Shaping a nanobody against a Brevundimonas DUF6916 protein

A phenylalanine on a short helical stretch marked the middle of this site, with a proline-rich loop to one side. It belonged to a DUF6916 domain-containing protein from an unclassified Brevundimonas, and the sequence used may be just one domain. All structures and binding outcomes here came from computation, and none was measured.

The target: MSVESPPMLLQAYHFTPFAGRQWLVDTQPKAITIQLDEVENLRGGMPGGRDPFVLIFSTPWDTLLVEGHYLMRPGQDAEAVSIHLIPTQTAPGPRRKYHAVFN

The starting nanobody: EVQLVESGGGLVQPGGSLRLSCTTSTSISSLDFMGWYRQAPGKQRELVASITSGGNTNYADSMKGRFTISRDNARNTVFLEMNNLTTEDTAVYYCNAIRFRGSGHVYDYWGQGTQVTVSS

The two are predicted to dock like this:
């Protein structure tokens, strides 16, 4: 008799298929697009907890998201995921970068 | 409860073709993502191809041009057409599906896997 597994914490591999793809961010007055550039695994983490990872997102330079929690979708029809975006300003370039840390 | 059942694996000669199928127990349009992963002995599981509920496809760079993912919503089935196979394609191929669930969580479903062996 099959018993459905409970939902699990998000893991890095759940995002890997979306690397290089645009996501929608539920902003007002209308959604904007953001690109998932990279999924980076980190070493460390609590025993029995999630292996930590970072998502690296980017927007065109003329689009700026302040630090905050955003409802984001990997496609218009997908379920939203709440992601804490932290802007980073590591170097001049054509795109603005943001990190989302998952511990 | 969502169950995924793979079929279509087997032994094939280099240069040959196989078609893998993954049938789900639920409507595939209700899943945010379905995909094929593979794992060769001693290696990490790697993405081969994926397809979203909206029909967008993605392929690992090494599979581009040789593999095609597609779906049949009426039969709740996702296919992986594999052409021009080489010994480096030998692996267990797994079907995967996910459905995001609010903040911080996901339903994550895997099949039992189907062996693909490419050998002369």
């Amino acid at each position: 008799m099959s018993v459905e597994s409970p939902p699990m914490l998000l893991q890095a591999y759940h995002f890997t298929p979306f690397a290089g793809r645009q996501w929608l961010v539920d902003t007002q007055p209308k959604a904007i697009t953001i690109q998932l550039d990279e999924v980076e695994n980190l070493r460390g983490g609590m025993p029995g907890g999630r292996d930590p990872f970072v998502l690296i997102f980017s927007t065109p330079w003329d689009t700026l998201l302040v630090e905050g929690h955003y409802l984001m979708r990997p496609g218009q029809d997908a379920e939203a995921v709440s992601i804490h975006l932290i802007p980073t300003q590591t170097a001049p370039g054509p795109r603005r970068k943001y990190h989302a840390v998952f511990n | 409860e969502v169950q995924l059942v793979e079929s279509g694996g087997g032994l094939v000669q280099p240069g040959g073709s196989l078609r893998l199928s993954c049938t789900t127990s639920t409507s595939i349009s209700s899943l945010d993502f379905m995909g094929w992963y593979r794992q060769a002995p001693g290696k990490q599981r790697e993405l081969v191809a994926s397809i979203t509920s909206g029909g967008n496809t993605n392929y690992a760079d090494s599979m581009k041009g040789r593999f095609t993912i597609s779906r049949d919503n009426a039969r709740n089935t996702v296919f992986l057409e594999m052409n021009n196979l080489t010994t480096e394609d030998t692996a267990v191929y797994y079907c995967n599906a996910i459905r995001f669930r609010g903040s911080g969580h996901v339903y994550d479903y895997w099949g039992q896997g189907t062996q693909v062996t490419v050998s002369s």

Numbering ran sequentially along each chain, without an antibody scheme. At the start, the binder's CDR3 loop followed target residues Pro6 to Leu10, and its Phe100 lay against the central phenylalanine, Phe18. Every change was in the binder, and each variant was compared with its parent, the best design up to that point.

We began with Ser29Phe and His105Tyr, which were expected to enhance affinity. Position 29 in CDR1 had no steady target contact either way. In CDR3, Tyr105 covered the target's Pro7, Met8 and Leu9, as histidine had. A larger aromatic ring may have suited that nonpolar stretch, though the contacts did not show which change mattered. This variant became the parent.

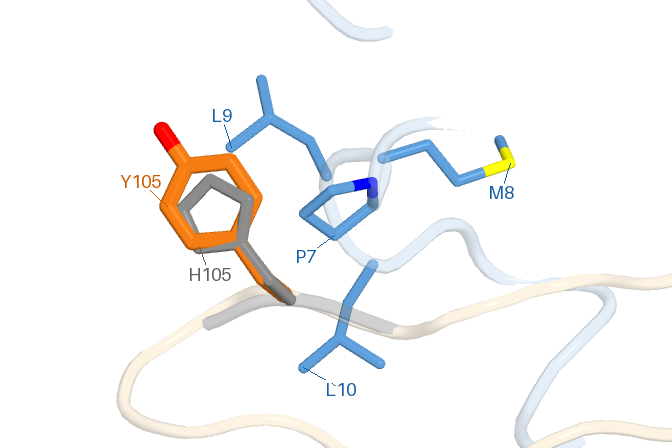
His105Tyr beside target Pro7, Met8, Leu9 and Leu10, with the old side chain gray, the new one orange and the target blue. Each close-up shows one of several predicted models, with close polar atoms joined by dashes; only those that persist from model to model count as bonds in the text.

Asp32Tyr with Tyr105Leu was predicted to be neutral. In CDR1, position 32 traded a hydrogen bond to the target's Glu79 backbone for one to Glu4. Leu105 kept target Pro7 and Leu9 but lost Met8. Gains and losses may have cancelled, and the parent stayed.

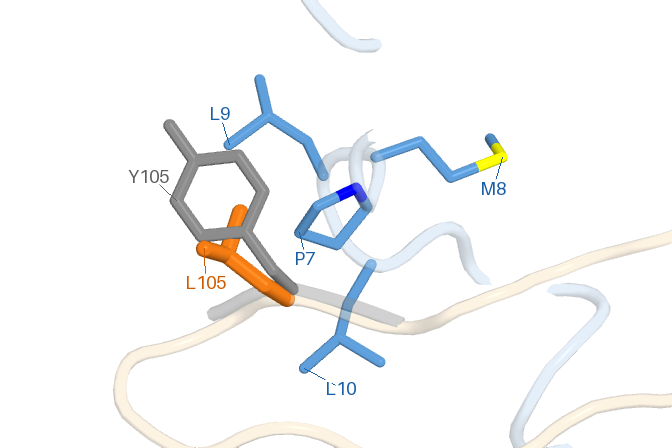
Tyr105Leu beside target Pro7, Met8, Leu9 and Leu10.

Ser53Thr and Gly104Ile were expected to reduce affinity. Position 53 in CDR2 remained without a steady partner. Ile104 preserved glycine's backbone hydrogen bond with target Leu10 and added contact with Leu9. Contacts therefore did not explain the loss, but a branched residue may have strained a turn that glycine formed easily.

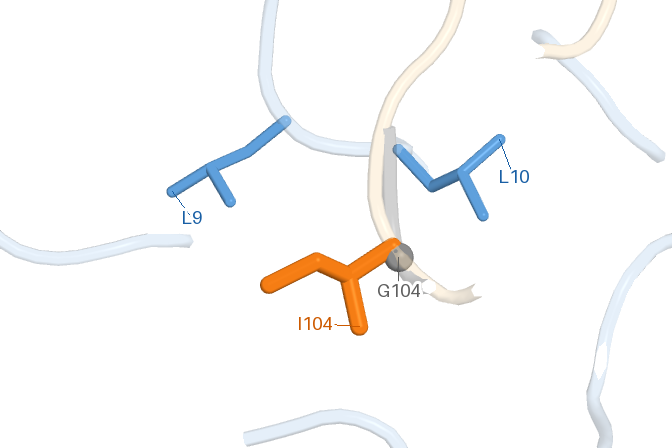
Gly104Ile near target Leu9 and Leu10.

For Tyr107Pro with Asp108Pro, the prediction was strongly deleterious, and no reliable binding arrangement emerged. In the parent, Tyr107 lay against target Pro6 and Pro7, while Asp108 hydrogen-bonded to Tyr13 and His14. Consecutive prolines removed those side chains and probably constrained the backbone of CDR3.

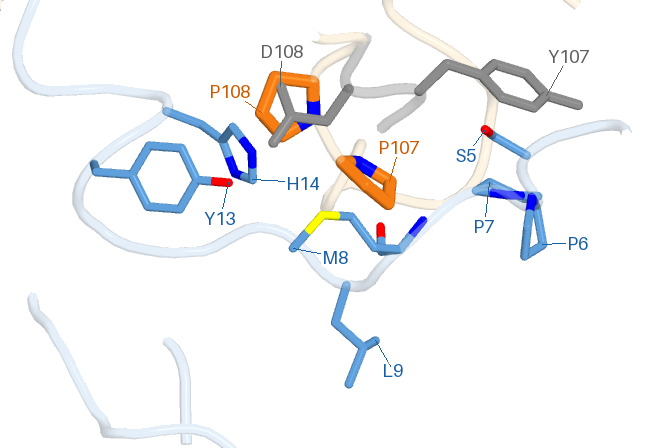
Tyr107Pro and Asp108Pro, laid onto the earlier design's pose, near target Pro6, Pro7, Tyr13 and His14.

Phe33Ala together with Asn56Gln was predicted to be beneficial. Despite its size, Ala33 in CDR1 still touched target Pro17 and Phe18. In CDR2, Gln56 reached target Arg21 where asparagine had no steady contact, and binder Thr52 now met Pro17. Less bulk perhaps let CDR2 settle closer, or the longer amide helped by itself. Both changes were carried forward.

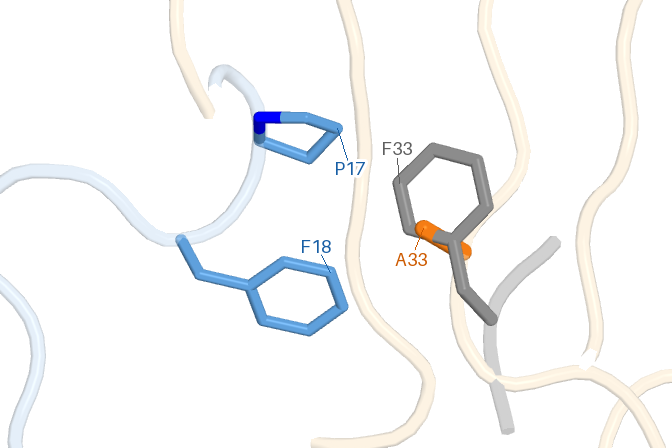
Phe33Ala beside target Pro17 and Phe18.

A large reduction in affinity was expected from Tyr107Arg and Asp108Asn. Arg107 formed a salt bridge with target Glu4 but left Pro6, and Asn108 retained the hydrogen bonds to Tyr13 and His14. So large a loss was not obvious from these contacts. An exposed salt bridge often pays little, because both charges must give up some water.

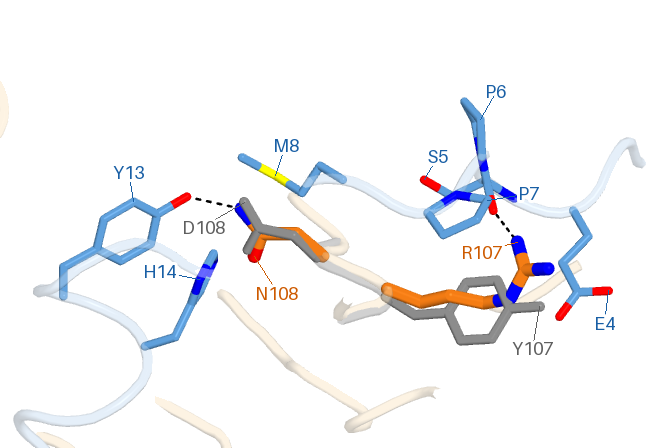
Tyr107Arg and Asp108Asn near target Glu4, Pro6, Pro7, Tyr13 and His14.

Replacing both CDR3 glycines, through Gly102Leu and Gly104Tyr, was predicted to be deleterious. Where Gly102 had only grazed the target, leucine met Ala80 and made a backbone hydrogen bond with Ser82. Tyr104 merely kept the bond with target Leu10. The cost may have lain in the loop's shape.

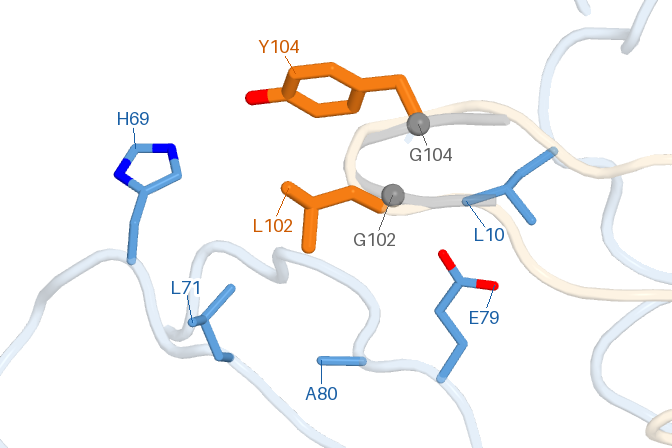
Gly102Leu and Gly104Tyr near target Leu10, Glu79 and Ala80.

Tyr105Phe with Asp108Ser was expected to reduce affinity. Phe105 covered the same target residues as tyrosine. Ser108 kept a hydrogen bond to target Tyr13 but lost the one to His14, along with close contact with Met8 and both rings. That thinner coverage seemed the likelier cause.

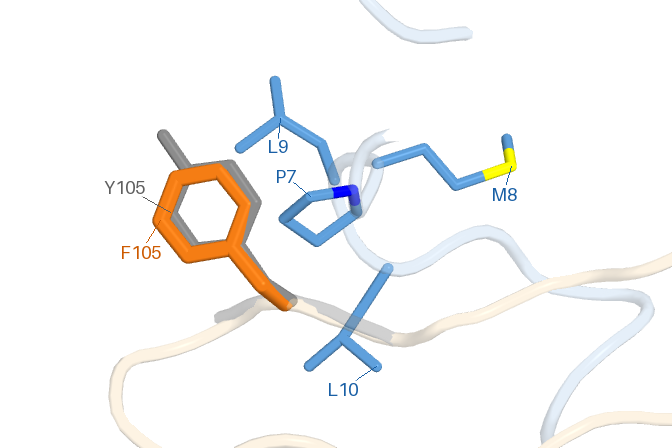
Tyr105Phe beside target Pro7, Met8, Leu9 and Leu10.

The pairing of Ala33Phe and Gly104Leu was predicted to be strongly deleterious. Both positions kept their target partners, but binder Thr52 lost Pro17 and Gln56 lost Arg21. Those contacts had arrived with Ala33, which suggested that the restored ring held CDR2 away. Leu104 may have added a cost of its own.

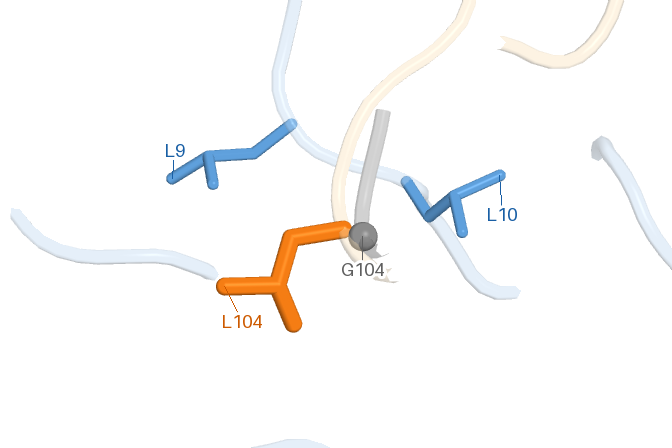
Gly104Leu near target Leu9 and Leu10.

Combining Arg101Val with Gly104Leu was expected to reduce affinity. Valine gave up arginine's contact with target Pro7, while Leu104 offered only the existing backbone bond to Leu10. This loss was smaller than when Leu104 accompanied Phe33, consistent with a penalty for bulk at 33.

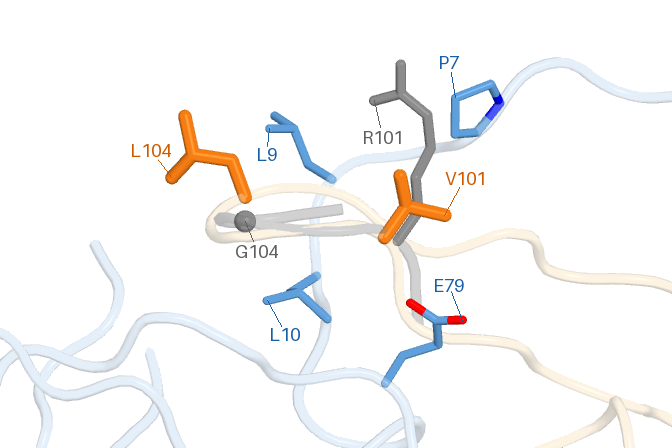
Arg101Val and Gly104Leu near target Pro7, Leu9, Leu10 and Glu79.

Val106Ile and Asp108Tyr were predicted to be highly deleterious, leaving the binder's placement uncertain. Val106 had paired its backbone with target Met8 and nestled among Met8, Leu10 and His14. Even an extra carbon might have crowded that spot, although Tyr108 also removed aspartate's hydrogen bonds and could have been responsible.

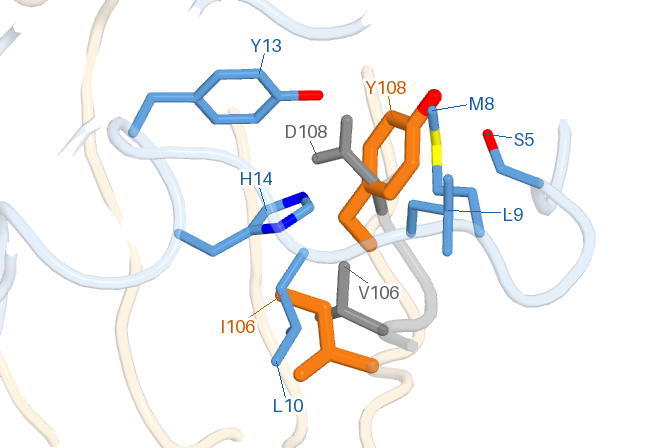
Val106Ile and Asp108Tyr near target Met8, Leu10, Tyr13 and His14.

With Ser103Asn and Val106Tyr, affinity was expected to fall sharply, and again no trustworthy complex was found. Ser103 had no steady contact to lose. Suspicion thus fell on fitting an aromatic ring into valine's space between target Met8, Leu10 and His14.

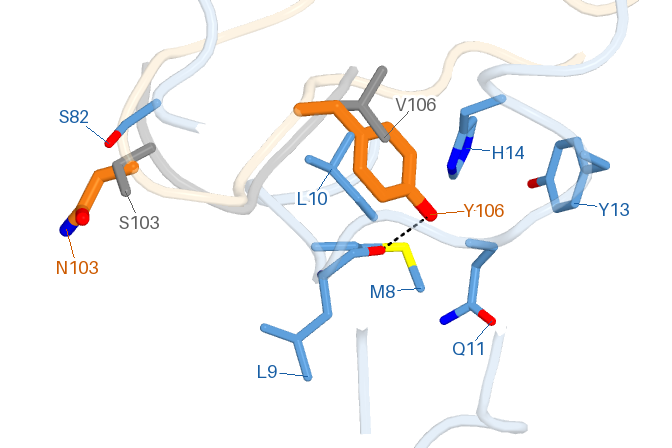
Ser103Asn and Val106Tyr near target Met8, Leu10, His14 and Ser82.

Asp32Gly and Asp108Trp were expected to enhance affinity. Trp108 gave up aspartate's hydrogen bonds yet still lay against target Met8, Tyr13 and His14, a sulfur-containing chain and two rings plausibly suited to a broad indole. Gly32 only brushed the target, as aspartate had, but binder Phe29 and Ser30 gained backbone bonds with target Ala78 and Glu79. Glycine may have freed CDR1 to approach, and shedding negative charge may have helped near an acidic loop. This pair made the new parent.

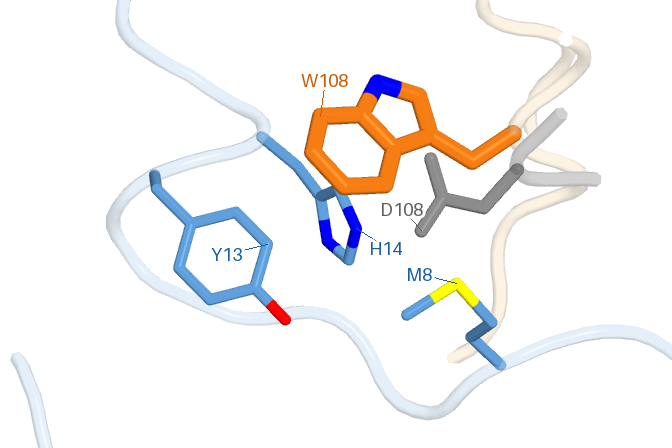
Asp108Trp beside target Met8, Tyr13 and His14.

Ser30Thr with Gly102Trp was predicted to leave affinity about unchanged. Thr30 lost the backbone bond with target Glu79, whereas Trp102 kept the one with Ser82 and added one with Ala80. The exchange may have been roughly even, and it suggested that position 102 had room for bulk. The parent was retained.

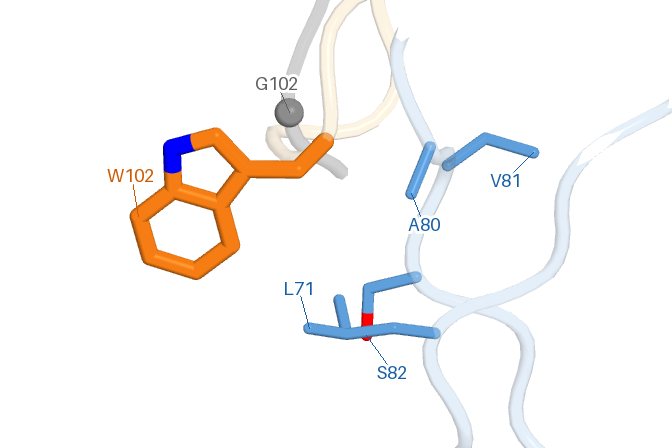
Gly102Trp near target Leu71, Ala80, Val81 and Ser82.

A deleterious effect was predicted for Gly54Pro and Ser103Tyr. Pro54 in CDR2 rested on target Pro74 and Gly75 but, lacking an amide hydrogen, may have been unable to sustain glycine's backbone bond with Pro74. That bond vanished, and binder Gln56 lost target Gln22. Tyr103 went from serine's faint contact to touching target His69 and Ser82, apparently without compensating.

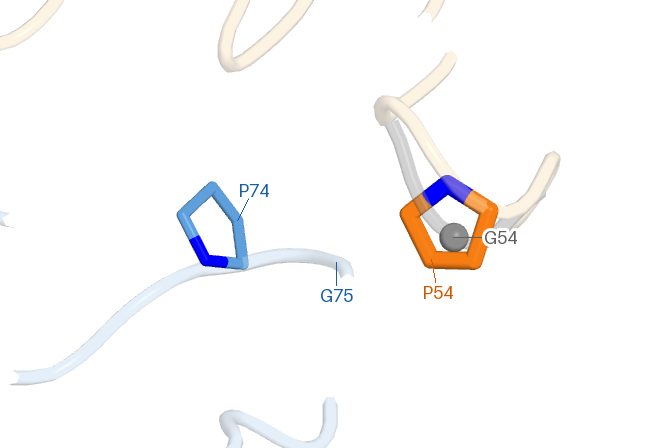
Gly54Pro beside target Pro74 and Gly75.

Tyr105Trp and Tyr107Thr were together predicted to be neutral. Trp105 still covered target Pro7 to Leu9, while Thr107 kept Glu4 but lost Ser5 through Pro7. New backbone bonds, from binder Leu4 to target Ser2 and binder Trp108 to target Ser5, may have offset the missing ring. Neither change was kept.

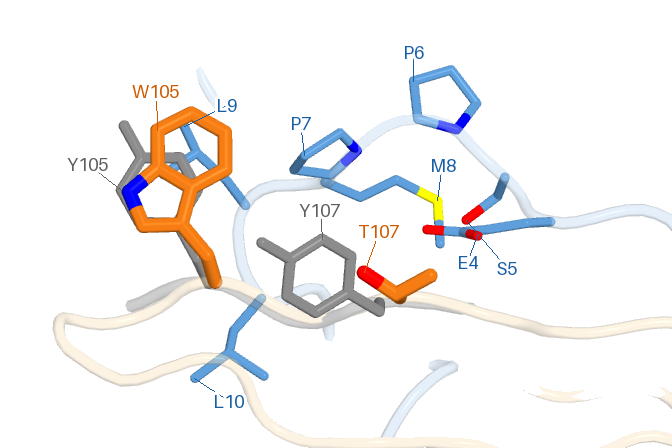
Tyr105Trp and Tyr107Thr along target Glu4 to Leu10.

Asn58Lys with Phe100Tyr was expected to reduce affinity greatly. In CDR2, Asn58 had hydrogen-bonded to target Arg21 and the backbone of Pro17 and Ala19. Lysine lost these bonds and merely touched Thr16 and Pro17. Tyr100 occupied phenylalanine's pocket of target Leu10, Phe15, Phe18, Trp23, Pro74 and Val81, where burying a hydroxyl could be costly. Either change could have explained the result.

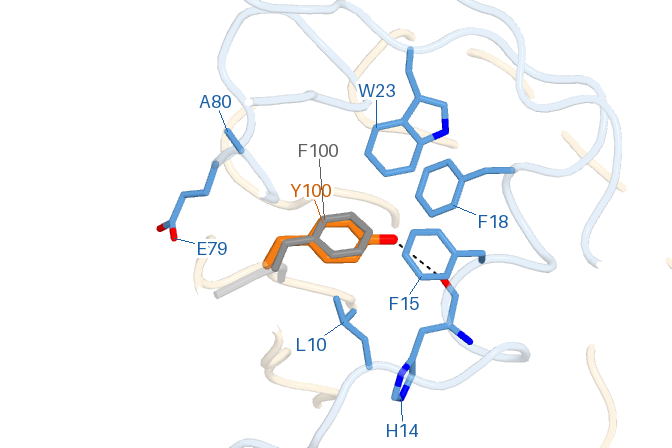
Phe100Tyr among target Leu10, Phe15, Phe18 and Trp23.

Gly104Arg plus Tyr107Pro was predicted to be severely deleterious, with no dependable fit to the target. Proline removed the ring lying along target Glu4 to Pro7, and arginine replaced the glycine bonded to Leu10. Both may have distorted the path of CDR3.

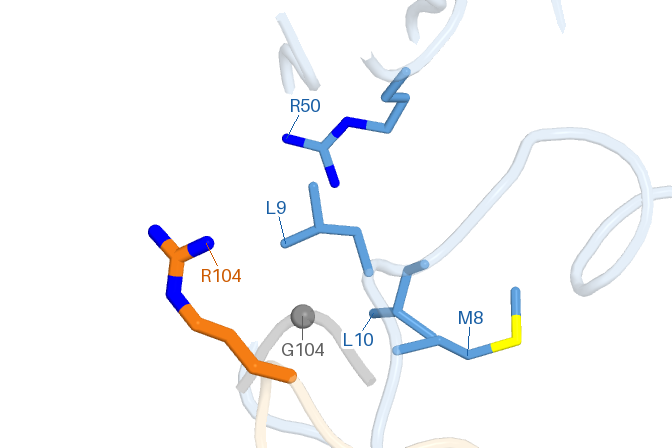
Gly104Arg near target Met8, Leu9, Leu10 and Arg50.

Ala33Leu and Gly104Trp were expected to cause a steep drop in affinity, and the binding arrangement could not be established. Ala33 had sat against target Phe18, and Gly104 had bonded with Leu10. Added bulk at either position fitted the earlier losses, though the effects could not be separated.

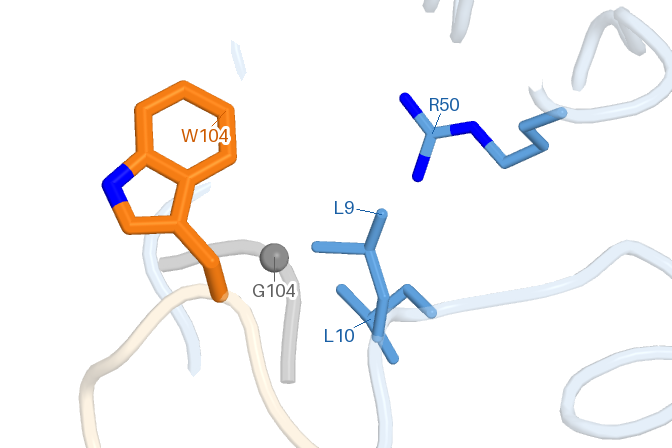
Gly104Trp near target Leu9, Leu10 and Arg50.

The best design overall carried Ser29Phe, Asp32Gly, Phe33Ala, Asn56Gln, His105Tyr and Asp108Trp. Its interface was modelled with confidence, and its predicted affinity was far better than that of the start.

Its sequence: EVQLVESGGGLVQPGGSLRLSCTTSTSIFSLGAMGWYRQAPGKQRELVASITSGGQTNYADSMKGRFTISRDNARNTVFLEMNNLTTEDTAVYYCNAIRFRGSGYVYWYWGQGTQVTVSS

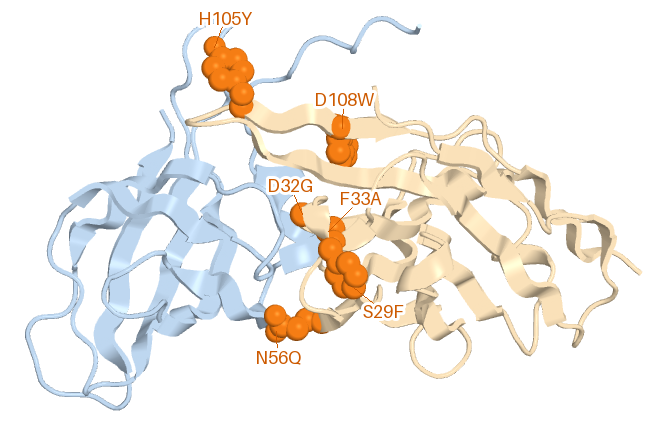
The whole final complex, with the target pale blue, the binder pale orange and side chains differing from the start as orange spheres.

What did this target want? Changes always came in pairs, so each preference remained an inference. The predictions favored a CDR3 with Phe100 in the nonpolar pocket beside target Phe18, glycine at 104 and a compact valine at 106, the latter two pairing their backbones with target Leu10 and Met8. They favored an aromatic residue at 105 over target Pro7 to Leu9, and tryptophan at 108 against Met8, Tyr13 and His14. Tyrosine suited 107, although threonine was tolerated alongside Trp105.

Outside CDR3, the predictions favored small residues at 32 and 33, glycine at 54, and amides at 56 and 58 to engage the target around Arg21. They argued against any side chain tried at 104, extra bulk at 33 or 106, proline at 54, 107 or 108, and the combination of a hydroxyl at 100 with lysine at 58.